Engineer: The site on this tail terminator protein features a tryptophan in a loop, near a helix bearing a phenylalanine. Our binder is a 91-residue miniprotein.

The target: MTLNKRIIEALESLGLPVVPWMDTQQYERCLIFNYSALPTGHADDTPAFELYLVQVHYICPSGYNSLTERKAVKRALFQAGFSWPEETPANDSAQKNRGNKQHYVFECQWLEGTDDGADEC

The starting binder: SDEAEAESARAFAKFILQQVMRAKRNGPFNRQIVRYVEHAIDVFRRAFKNASPEARRVIEAYERIFEAMLAAAEKGTLTIEKLREYMREVQ

Folding the sequences together gives this model.
Amino acid sequence: MTLNKRIIEALESLGLPVVPWMDTQQYERCLIFNYSALPTGHADDTPAFELYLVQVHYICPSGYNSLTERKAVKRALFQAGFSWPEETPANDSAQKNRGNKQHYVFECQWLEGTDDGADEC
Amino acid sequence: SDEAEAESARAFAKFILQQVMRAKRNGPFNRQIVRYVEHAIDVFRRAFKNASPEARRVIEAYERIFEAMLAAAEKGTLTIEKLREYMREVQ
């Protein structure tokens, strides 16, 4: 199973659009995710495991009571086997926009064995 | 080399303990911690299945720590203090 599919499947129970990398549809309430490989510090060219940093962006209207959904995002990611997410409000929710959206970033990691993705061409 | 394999296993063990401590500080997530540790054990065993005999001894010590942590999480008896003890053993 690919990391894209793992993230989508973890979050789909929340009933929000889940989109990779950027929201081109301009949804009012949505989850947008990205990920990148982190170095694991191995000298050889075949690392024993890989670590991915995953970021999930949660967007909702400024008047929306987001607390329950924000807790649900963290629980859903952790239940799917990601590390417990760190939640941070994004700068544009506080300063750059004229205040009609909330924006939170959830950061967590995915541990992957070097052969986990080999079956998923 | 034996040193590289042991260092990689140590980095893995340290990372898992740190993530479990973060989860434990954020609430009573015993079932989720069990699932996370089960995943970590699976990845760890596959990653180090072909380790040299010298590195194998260190790897087996870390596997025992993960199994003890899993058992404590399953029983609901895993504490931050116990996790600190495991971290000292990994150091």
């Amino acid at each position: 199973m690919t990391l894209n599919k793992r993230i989508i499947e973890a979050l789909e129970s929340l009933g929000l659009p889940v989109v990779p990398w950027m929201d081109t549809q301009q949804y009012e309430r949505c989850l947008i995710f990205n990920y990148s490989a982190l170095p694991t510090g191995h000298a050889d060219d075949t690392p024993a495991f890989e670590l991915y940093l995953v970021q999930v962006h949660y967007i909702c209207p400024s008047g929306y009571n987001s607390l329950t959904e924000r807790k649900a995002v963290k629980r859903a990611l952790f239940q799917a086997g990601f590390s417990w997410p760190e939640e941070t409000p994004a700068n544009d929710s506080a300063q750059k926009n004229r205040g009609n959206k909330q924006h939170y970033v959830f950061e967590c990691q995915w541990l992957e064995g070097t052969d986990d993705g080999a079956d998923e061409c | 080399s034996d040193e590289a394999e042991a260092e990689s296993a140590r980095a893995f063990a340290k990372f898992i303990l740190q993530q479990v401590m973060r989860a434990k500080r954020n609430g009573p997530f015993n079932r989720q911690i069990v699932r996370y540790v089960e995943h970590a054990i699976d990845v760890f065993r596959r990653a180090f299945k072909n380790a040299s005999p010298e590195a194998r001894r260190v790897i087996e010590a870390y596997e025992r720590i993960f199994e003890a942590m899993l058992a404590a999480a399953e029983k609901g008896t895993l504490t931050i203090e116990k996790l600190r003890e495991y971290m000292r053993e990994v150091q």

Analyst: Every structure and outcome here is computed, not measured. Each trial swaps binder residues in the incumbent, the best design so far.

Engineer: Would you expect proline 28 to alanine, with glutamine 32 to serine, to help? Pro28, in a loop, has no lasting contact; Gln32, on helix 2, touches target Phe78.

Analyst: Yes, a large gain is predicted, making this the incumbent. Ala28 meets target Phe78 and Trp84, Ser32 keeps Phe78, and the binder's Gly27 backbone hydrogen-bonds to target Arg75. Smaller residues may let the loop settle closer, though neither swap can be credited alone.

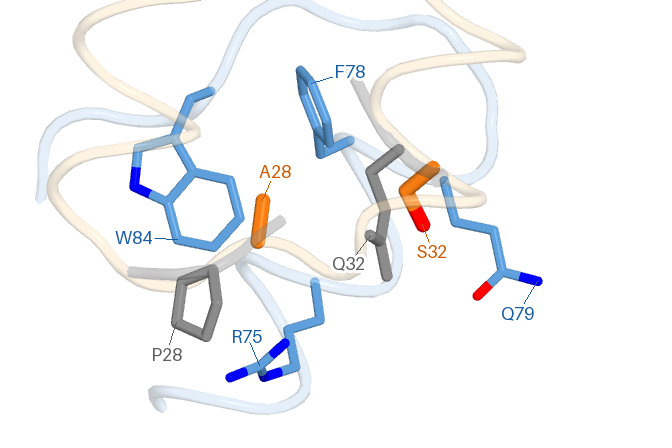
Proline 28 to alanine and glutamine 32 to serine near target Phe78 and Trp84, with old side chains gray, new ones orange and target residues blue. In every panel, a dashed line is a polar contact in that particular model; some don't hold up in repeat predictions, and the text doesn't count them.

Engineer: Is glutamine 19 to alanine, with valine 43 to alanine, worth it? Gln19, on helix 1, rests against target Ser83; Val43, on helix 2, grazes target Phe49 and Leu111 through Gly113.

Analyst: Probably not; predicted binding falls sharply, and no reliable pose emerges. Trimming both helices may remove needed packing.

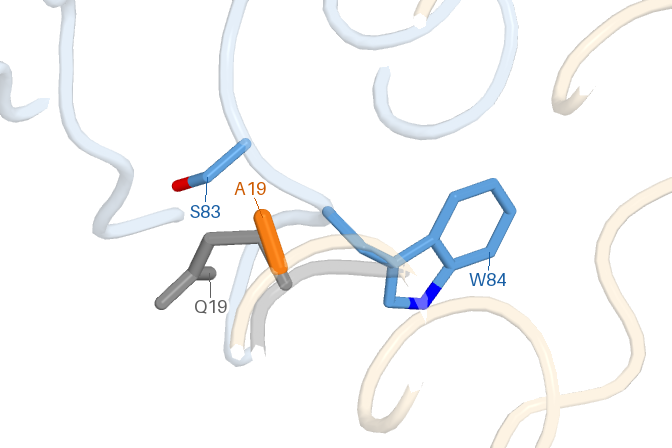
Glutamine 19 to alanine beside target Ser83 and Trp84.

Engineer: Would isoleucine 16 to valine, with alanine 47 to aspartate, bind less well? Ile16 touches target Leu111; Ala47, late in helix 2, brushes target Ala48 and Phe49.

Analyst: Yes, far less well in the prediction, which cannot place the binder confidently. Shortened hydrophobic reach or a charge beside nonpolar residues could be responsible.

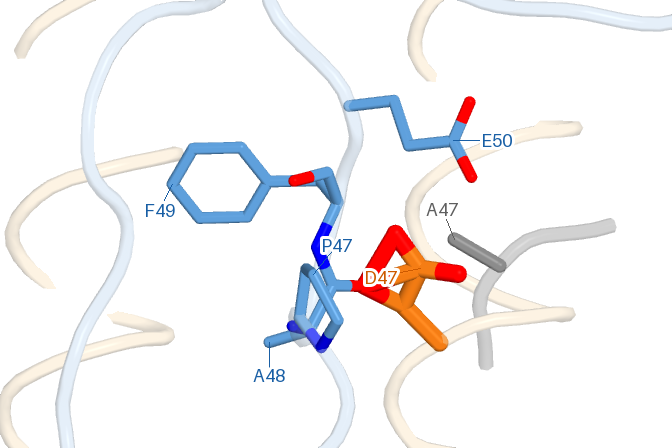
Alanine 47 to aspartate near target Ala48 and Phe49.

Engineer: Explain what alanine 23 to threonine, with phenylalanine 48 to glutamate, does. Ala23, on helix 1, lies against target Phe78 and Trp84; Phe48 just reaches target Phe49.

Analyst: The pair severely impairs predicted binding and leaves the pose uncertain. Threonine may crowd the aromatic rings, or glutamate may be a poor substitute for a hydrophobic ring.

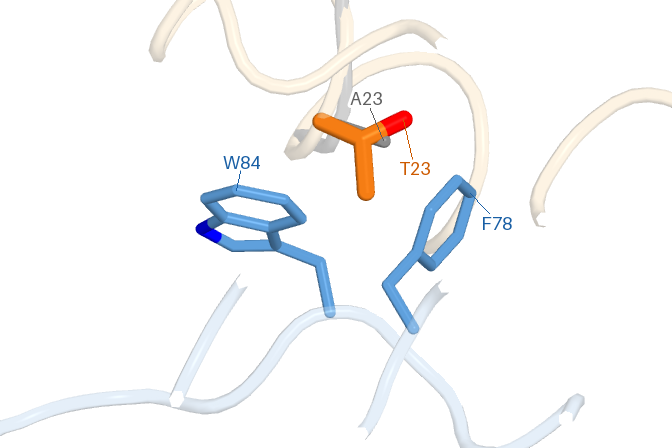
Alanine 23 to threonine by target Phe78 and Trp84, with the variant laid onto the earlier pose.

Engineer: How would you describe the impact of serine 8 to glutamate? Ser8, early in helix 1, hydrogen-bonds to target His42.

Analyst: Negligible, most likely, so the incumbent stays. Glu8 keeps that bond, leans on His42 and adds a hydrogen bond to the target's Ala48 backbone. Such peripheral bonds may merely replace bonds to water.

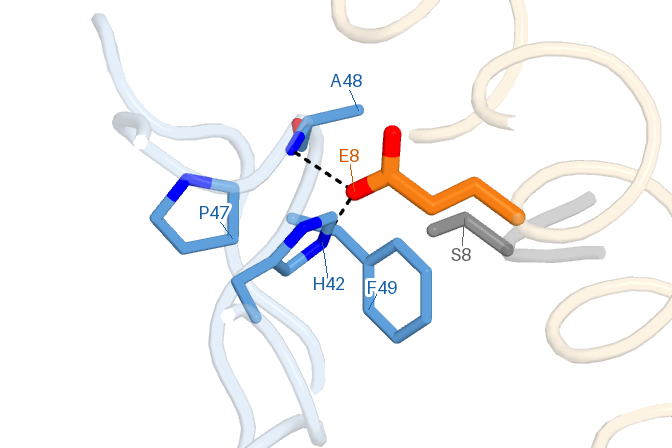
Serine 8 to glutamate near target His42 and Ala48.

Engineer: Would tyrosine 36 to phenylalanine, with histidine 39 to methionine, mature affinity? On helix 2, Tyr36 covers target Phe78 and Gly81 through Ser83; His39 touches target Trp110 and hydrogen-bonds to the Leu111 backbone.

Analyst: No, predicted affinity erodes. Phe36 retains only target Phe78 and Gly81, while Met39 touches Gly81 and Trp110 without the backbone bond. Both swaps remove polar groups, and either loss could matter.

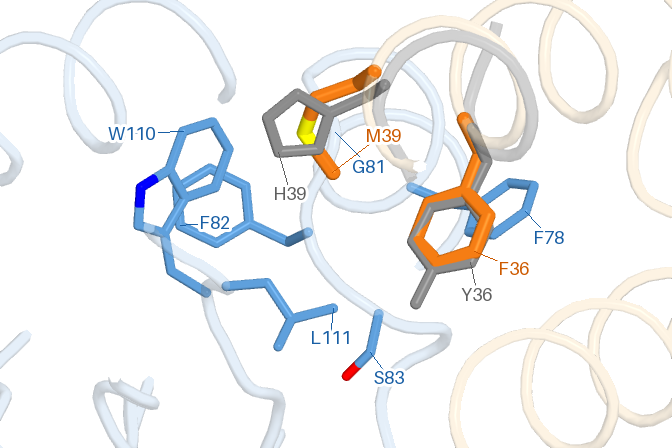
Tyrosine 36 to phenylalanine and histidine 39 to methionine near target Phe78, Gly81 and Trp110.

Engineer: Should isoleucine 33 to arginine help engagement? Ile33, on helix 2, sits against target Phe78.

Analyst: No, it should hinder it greatly; the model finds no dependable arrangement. A long, charged side chain probably fits badly where a compact hydrophobic one met the ring.

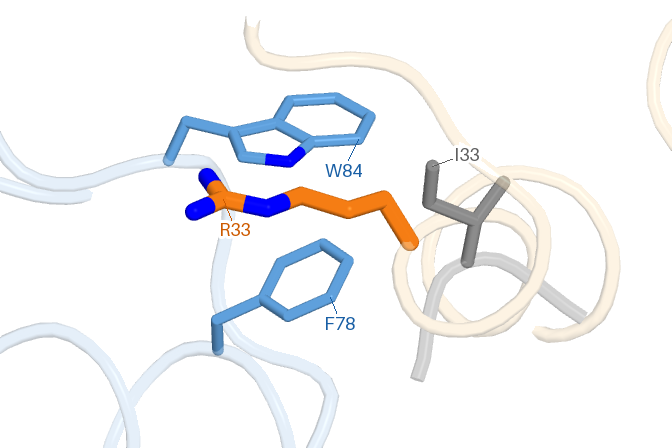
Isoleucine 33 to arginine near target Phe78 and Trp84.

Engineer: I'm thinking about alanine 11 to tryptophan. Ala11, on helix 1, makes no steady target contact. Worth it?

Analyst: Probably, yes. A gain is predicted, and this becomes the incumbent. Trp11 reaches target Phe49 and Leu51, apparently covering hydrophobic strand surface beyond alanine's reach. That seems to outweigh losing binder Arg35's hydrogen bond to the target's Gln79 backbone.

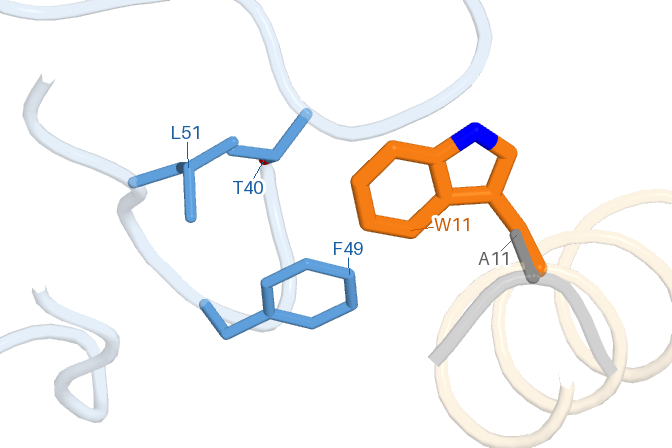
Alanine 11 to tryptophan near target Thr40, Phe49 and Leu51.

Engineer: Would asparagine 26 to glutamate, with alanine 47 to valine, weaken binding? Asn26, ending helix 1, touches target Trp84; Ala47 touches target Ala48.

Analyst: Yes, predicted binding is weaker. Yet Glu26 forms a salt bridge with target Lys74 and a hydrogen bond to Trp84, and Val47 adds target Phe49. Binder Phe48 loses target Ala48, but the contacts don't clearly explain the decline.

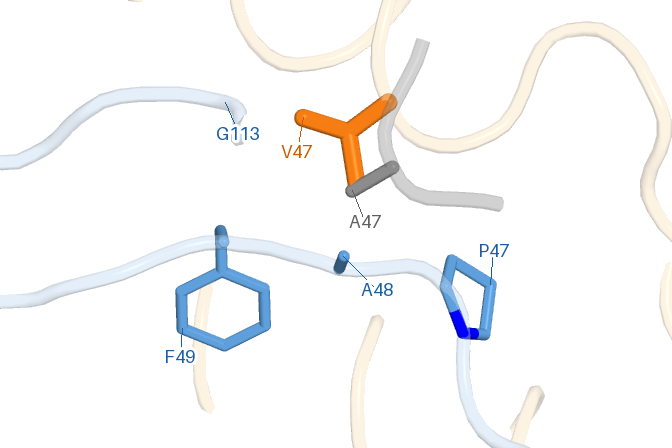
Alanine 47 to valine near target Ala48 and Phe49.

Engineer: What does phenylalanine 12 to leucine, with alanine 28 to tryptophan, do? Phe12, on helix 1, meets target Phe49 and Leu111; Ala28 meets target Phe78 and Trp84.

Analyst: It badly impairs modelled binding. Leu12 keeps both partners, but Trp28 loses Phe78. Binder Phe15 also leaves target Leu111, and the Gly27 bond to target Arg75 disappears. Bulk may displace the loop, though the smaller leucine could contribute.

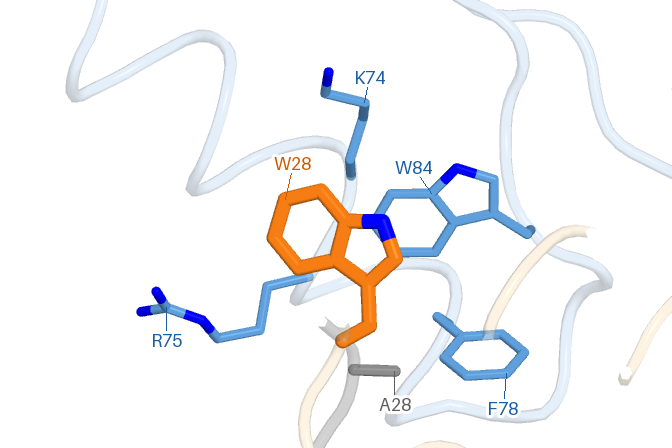
Alanine 28 to tryptophan near target Arg75, Phe78 and Trp84.

Engineer: What is the impact of tyrosine 36 to phenylalanine alone? Tyr36 still spans target Phe78 and Gly81 through Ser83.

Analyst: Negative, most likely. Phe36 keeps Phe78, Phe82 and Ser83 but loses Gly81. The hydroxyl evidently contributes, perhaps through fit against this loop, as no hydrogen bond is seen for it.

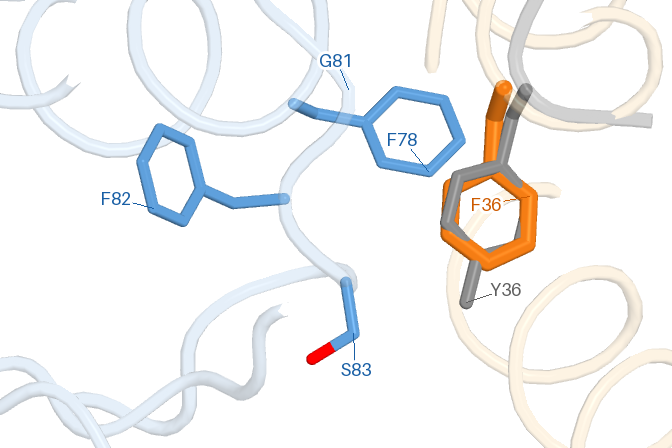
Tyrosine 36 to phenylalanine beside target Phe78, Gly81, Phe82 and Ser83.

Engineer: Would glutamine 19 to threonine, with alanine 47 to tryptophan, count as affinity maturation? Gln19 contacts target Ser83, and Ala47 target Ala48.

Analyst: No, computed affinity drops steeply, with no trustworthy pose. Threonine may fall short of Ser83, or tryptophan may be too large for its spot.

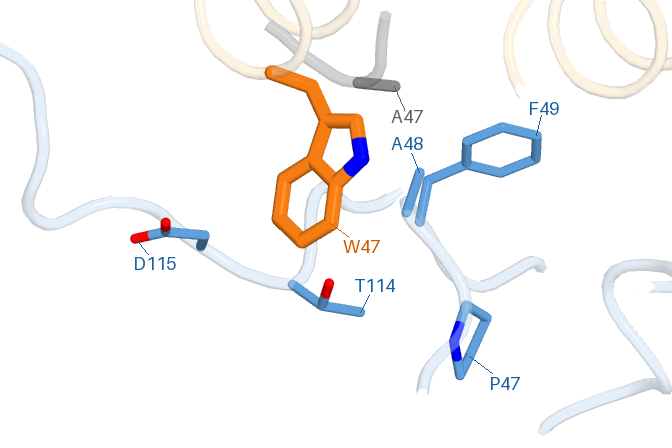
Alanine 47 to tryptophan near target Ala48, Phe49 and Asp115.

Engineer: Would you expect alanine 23 to valine, with valine 43 to arginine, to help? Ala23 adjoins target Phe78 and Trp84; Val43 now touches target Glu112.

Analyst: No, it should hinder engagement considerably. Val23 keeps its partners, and Arg43 reaches target Trp110, the Leu111 backbone and, by a salt bridge, Asp116. However, binder Phe15 loses target Leu51, Asn26 loses Trp84, and Gly27 loses Arg75. The added bulk may shift the whole binder.

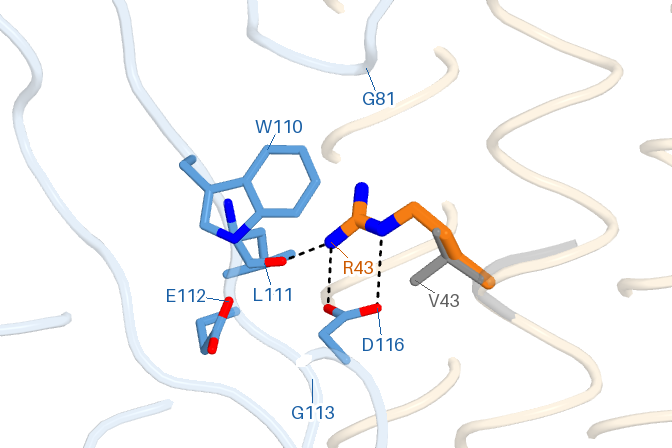
Valine 43 to arginine near target Trp110, Leu111 and Asp116, with the old binder laid onto the new pose.

Engineer: Is asparagine 26 to glutamate worthwhile by itself? Asn26 rests on target Trp84.

Analyst: Probably not; binding is predicted to fall. Glu26 again bonds to target Lys74 and Trp84, while binder Gly27 loses its bond to target Arg75. The salt bridge may not repay the cost of partly burying a charge and disturbing the loop.

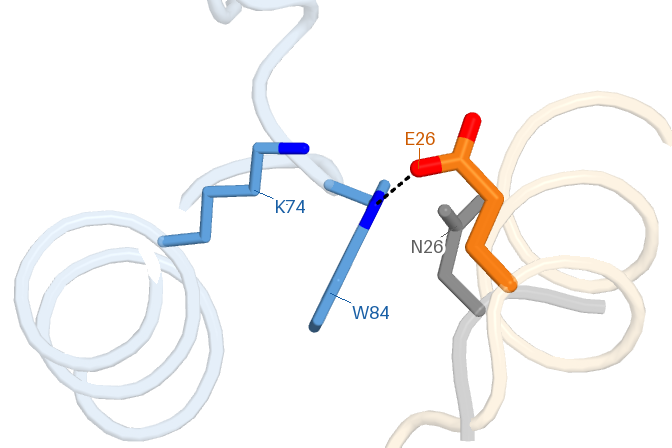
Asparagine 26 to glutamate near target Lys74 and Trp84.

Engineer: Would glutamine 19 to serine, with tyrosine 36 to glutamine, bind less well? Both old residues touch target Ser83, and Tyr36 also covers Phe78, Gly81 and Phe82.

Analyst: Yes, much less well by prediction, and the placement becomes doubtful. Losing the broad ring is a plausible cause, although shortening residue 19 may also hurt.

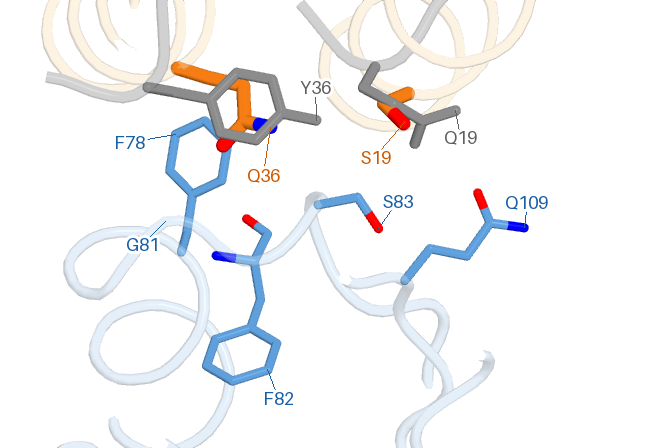
Glutamine 19 to serine and tyrosine 36 to glutamine near target Phe78, Phe82 and Ser83.

Engineer: Explain the effect of arginine 31 to lysine, with histidine 39 to lysine. Arg31, on helix 2, has no persistent target contact; His39 touches target Trp110 and bonds to the Leu111 backbone.

Analyst: The pair enhances predicted binding and becomes the incumbent. Lys39 keeps both contacts and adds a hydrogen bond to the target's Gly81 backbone, while binder Arg35 regains its bond to target Gln79. Lys31 stays clear of the target. A flexible amine bridging backbone oxygens is a plausible explanation, but neither swap is tested alone.

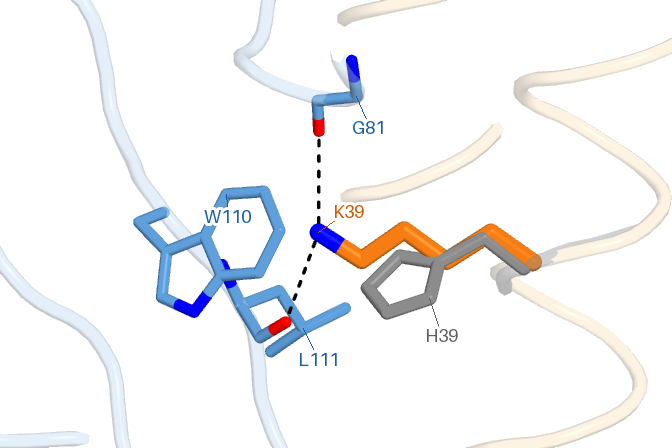
Histidine 39 to lysine near target Gly81, Trp110 and Leu111.

Engineer: How would you describe alanine 47 to valine on its own? Ala47 touches target Ala48.

Analyst: Its predicted effect is negligible, so the incumbent stands. Val47 gains target Phe49 as binder Phe48 loses it, seemingly an even trade. That suggests glutamate 26 drove the earlier pair's decline.

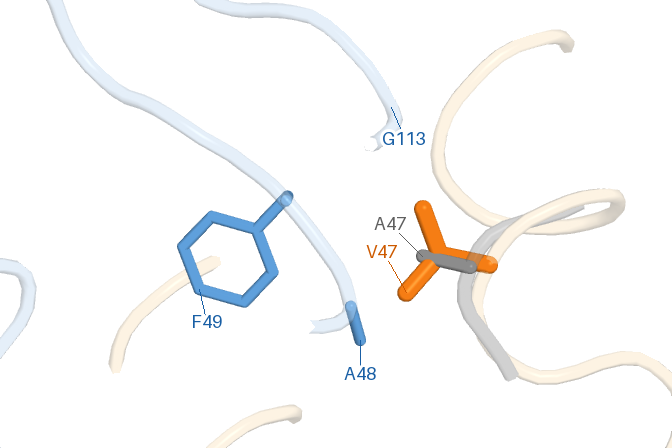
Alanine 47 to valine beside target Ala48 and Phe49.

Engineer: Would arginine 22 to leucine, with asparagine 50 to lysine, mature affinity? Arg22, on helix 1, hydrogen-bonds to the target's Trp84 backbone; Asn50, in a loop, has no stable contact.

Analyst: No, predicted affinity erodes markedly. Leu22 lies against Trp84 but cannot supply that bond, and Lys50 remains unengaged. The missing bond is the likelier cause, though the pairing leaves doubt.

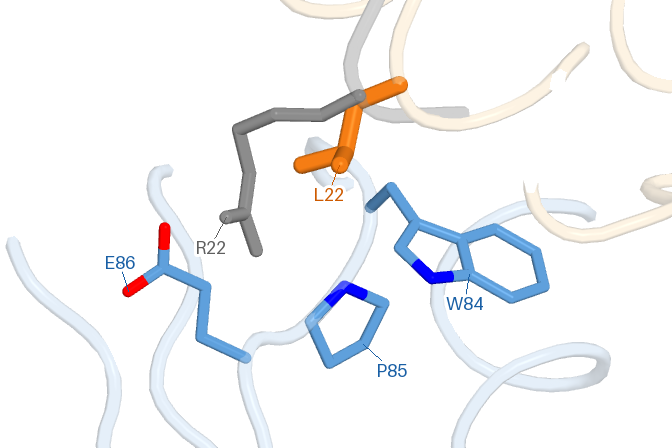
Arginine 22 to leucine near target Trp84 and Glu86.

Engineer: Which design comes out best?

Analyst: The one carrying alanine 11 to tryptophan, proline 28 to alanine, arginine 31 to lysine, glutamine 32 to serine and histidine 39 to lysine. It is predicted to bind far better than the start, with a confidently modelled interface.

Its sequence: SDEAEAESARWFAKFILQQVMRAKRNGAFNKSIVRYVEKAIDVFRRAFKNASPEARRVIEAYERIFEAMLAAAEKGTLTIEKLREYMREVQ

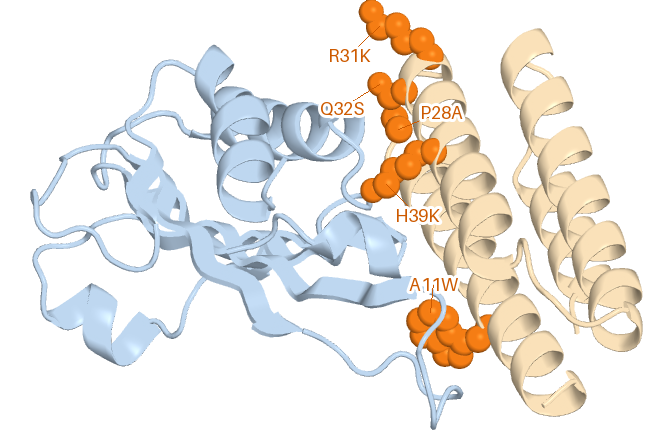
The final complex, with the target pale blue, the binder pale orange and the changed side chains as orange spheres.

Engineer: What does this target want from a binder?

Analyst: The predictions favor covering two hydrophobic patches. Target Phe49, Leu51 and Leu111 take large nonpolar side chains: binder Trp11, Phe12, Phe15 and Ile16. Around target Phe78 and Trp84, they favor small residues at binder positions 23, 28 and 32, with hydrophobic Ile33 and tyrosine at 36.

They also favor hydrogen-bond donors aimed at the target's backbone, as with binder Arg22 and Lys39. The best design keeps Gln19 against target Ser83 and Arg46 paired with target Asp115 and Asp116.

Single swaps argue against arginine at 33, glutamate at 26 and dropping the hydroxyl at 36. Paired swaps warn, less certainly, against shortening 19, enlarging 23 or 28, and replacing Arg22 or Val43. Extra contacts at 8 and 47 bring no predicted gain, and even a new salt bridge can accompany weaker predicted binding when neighboring contacts are lost.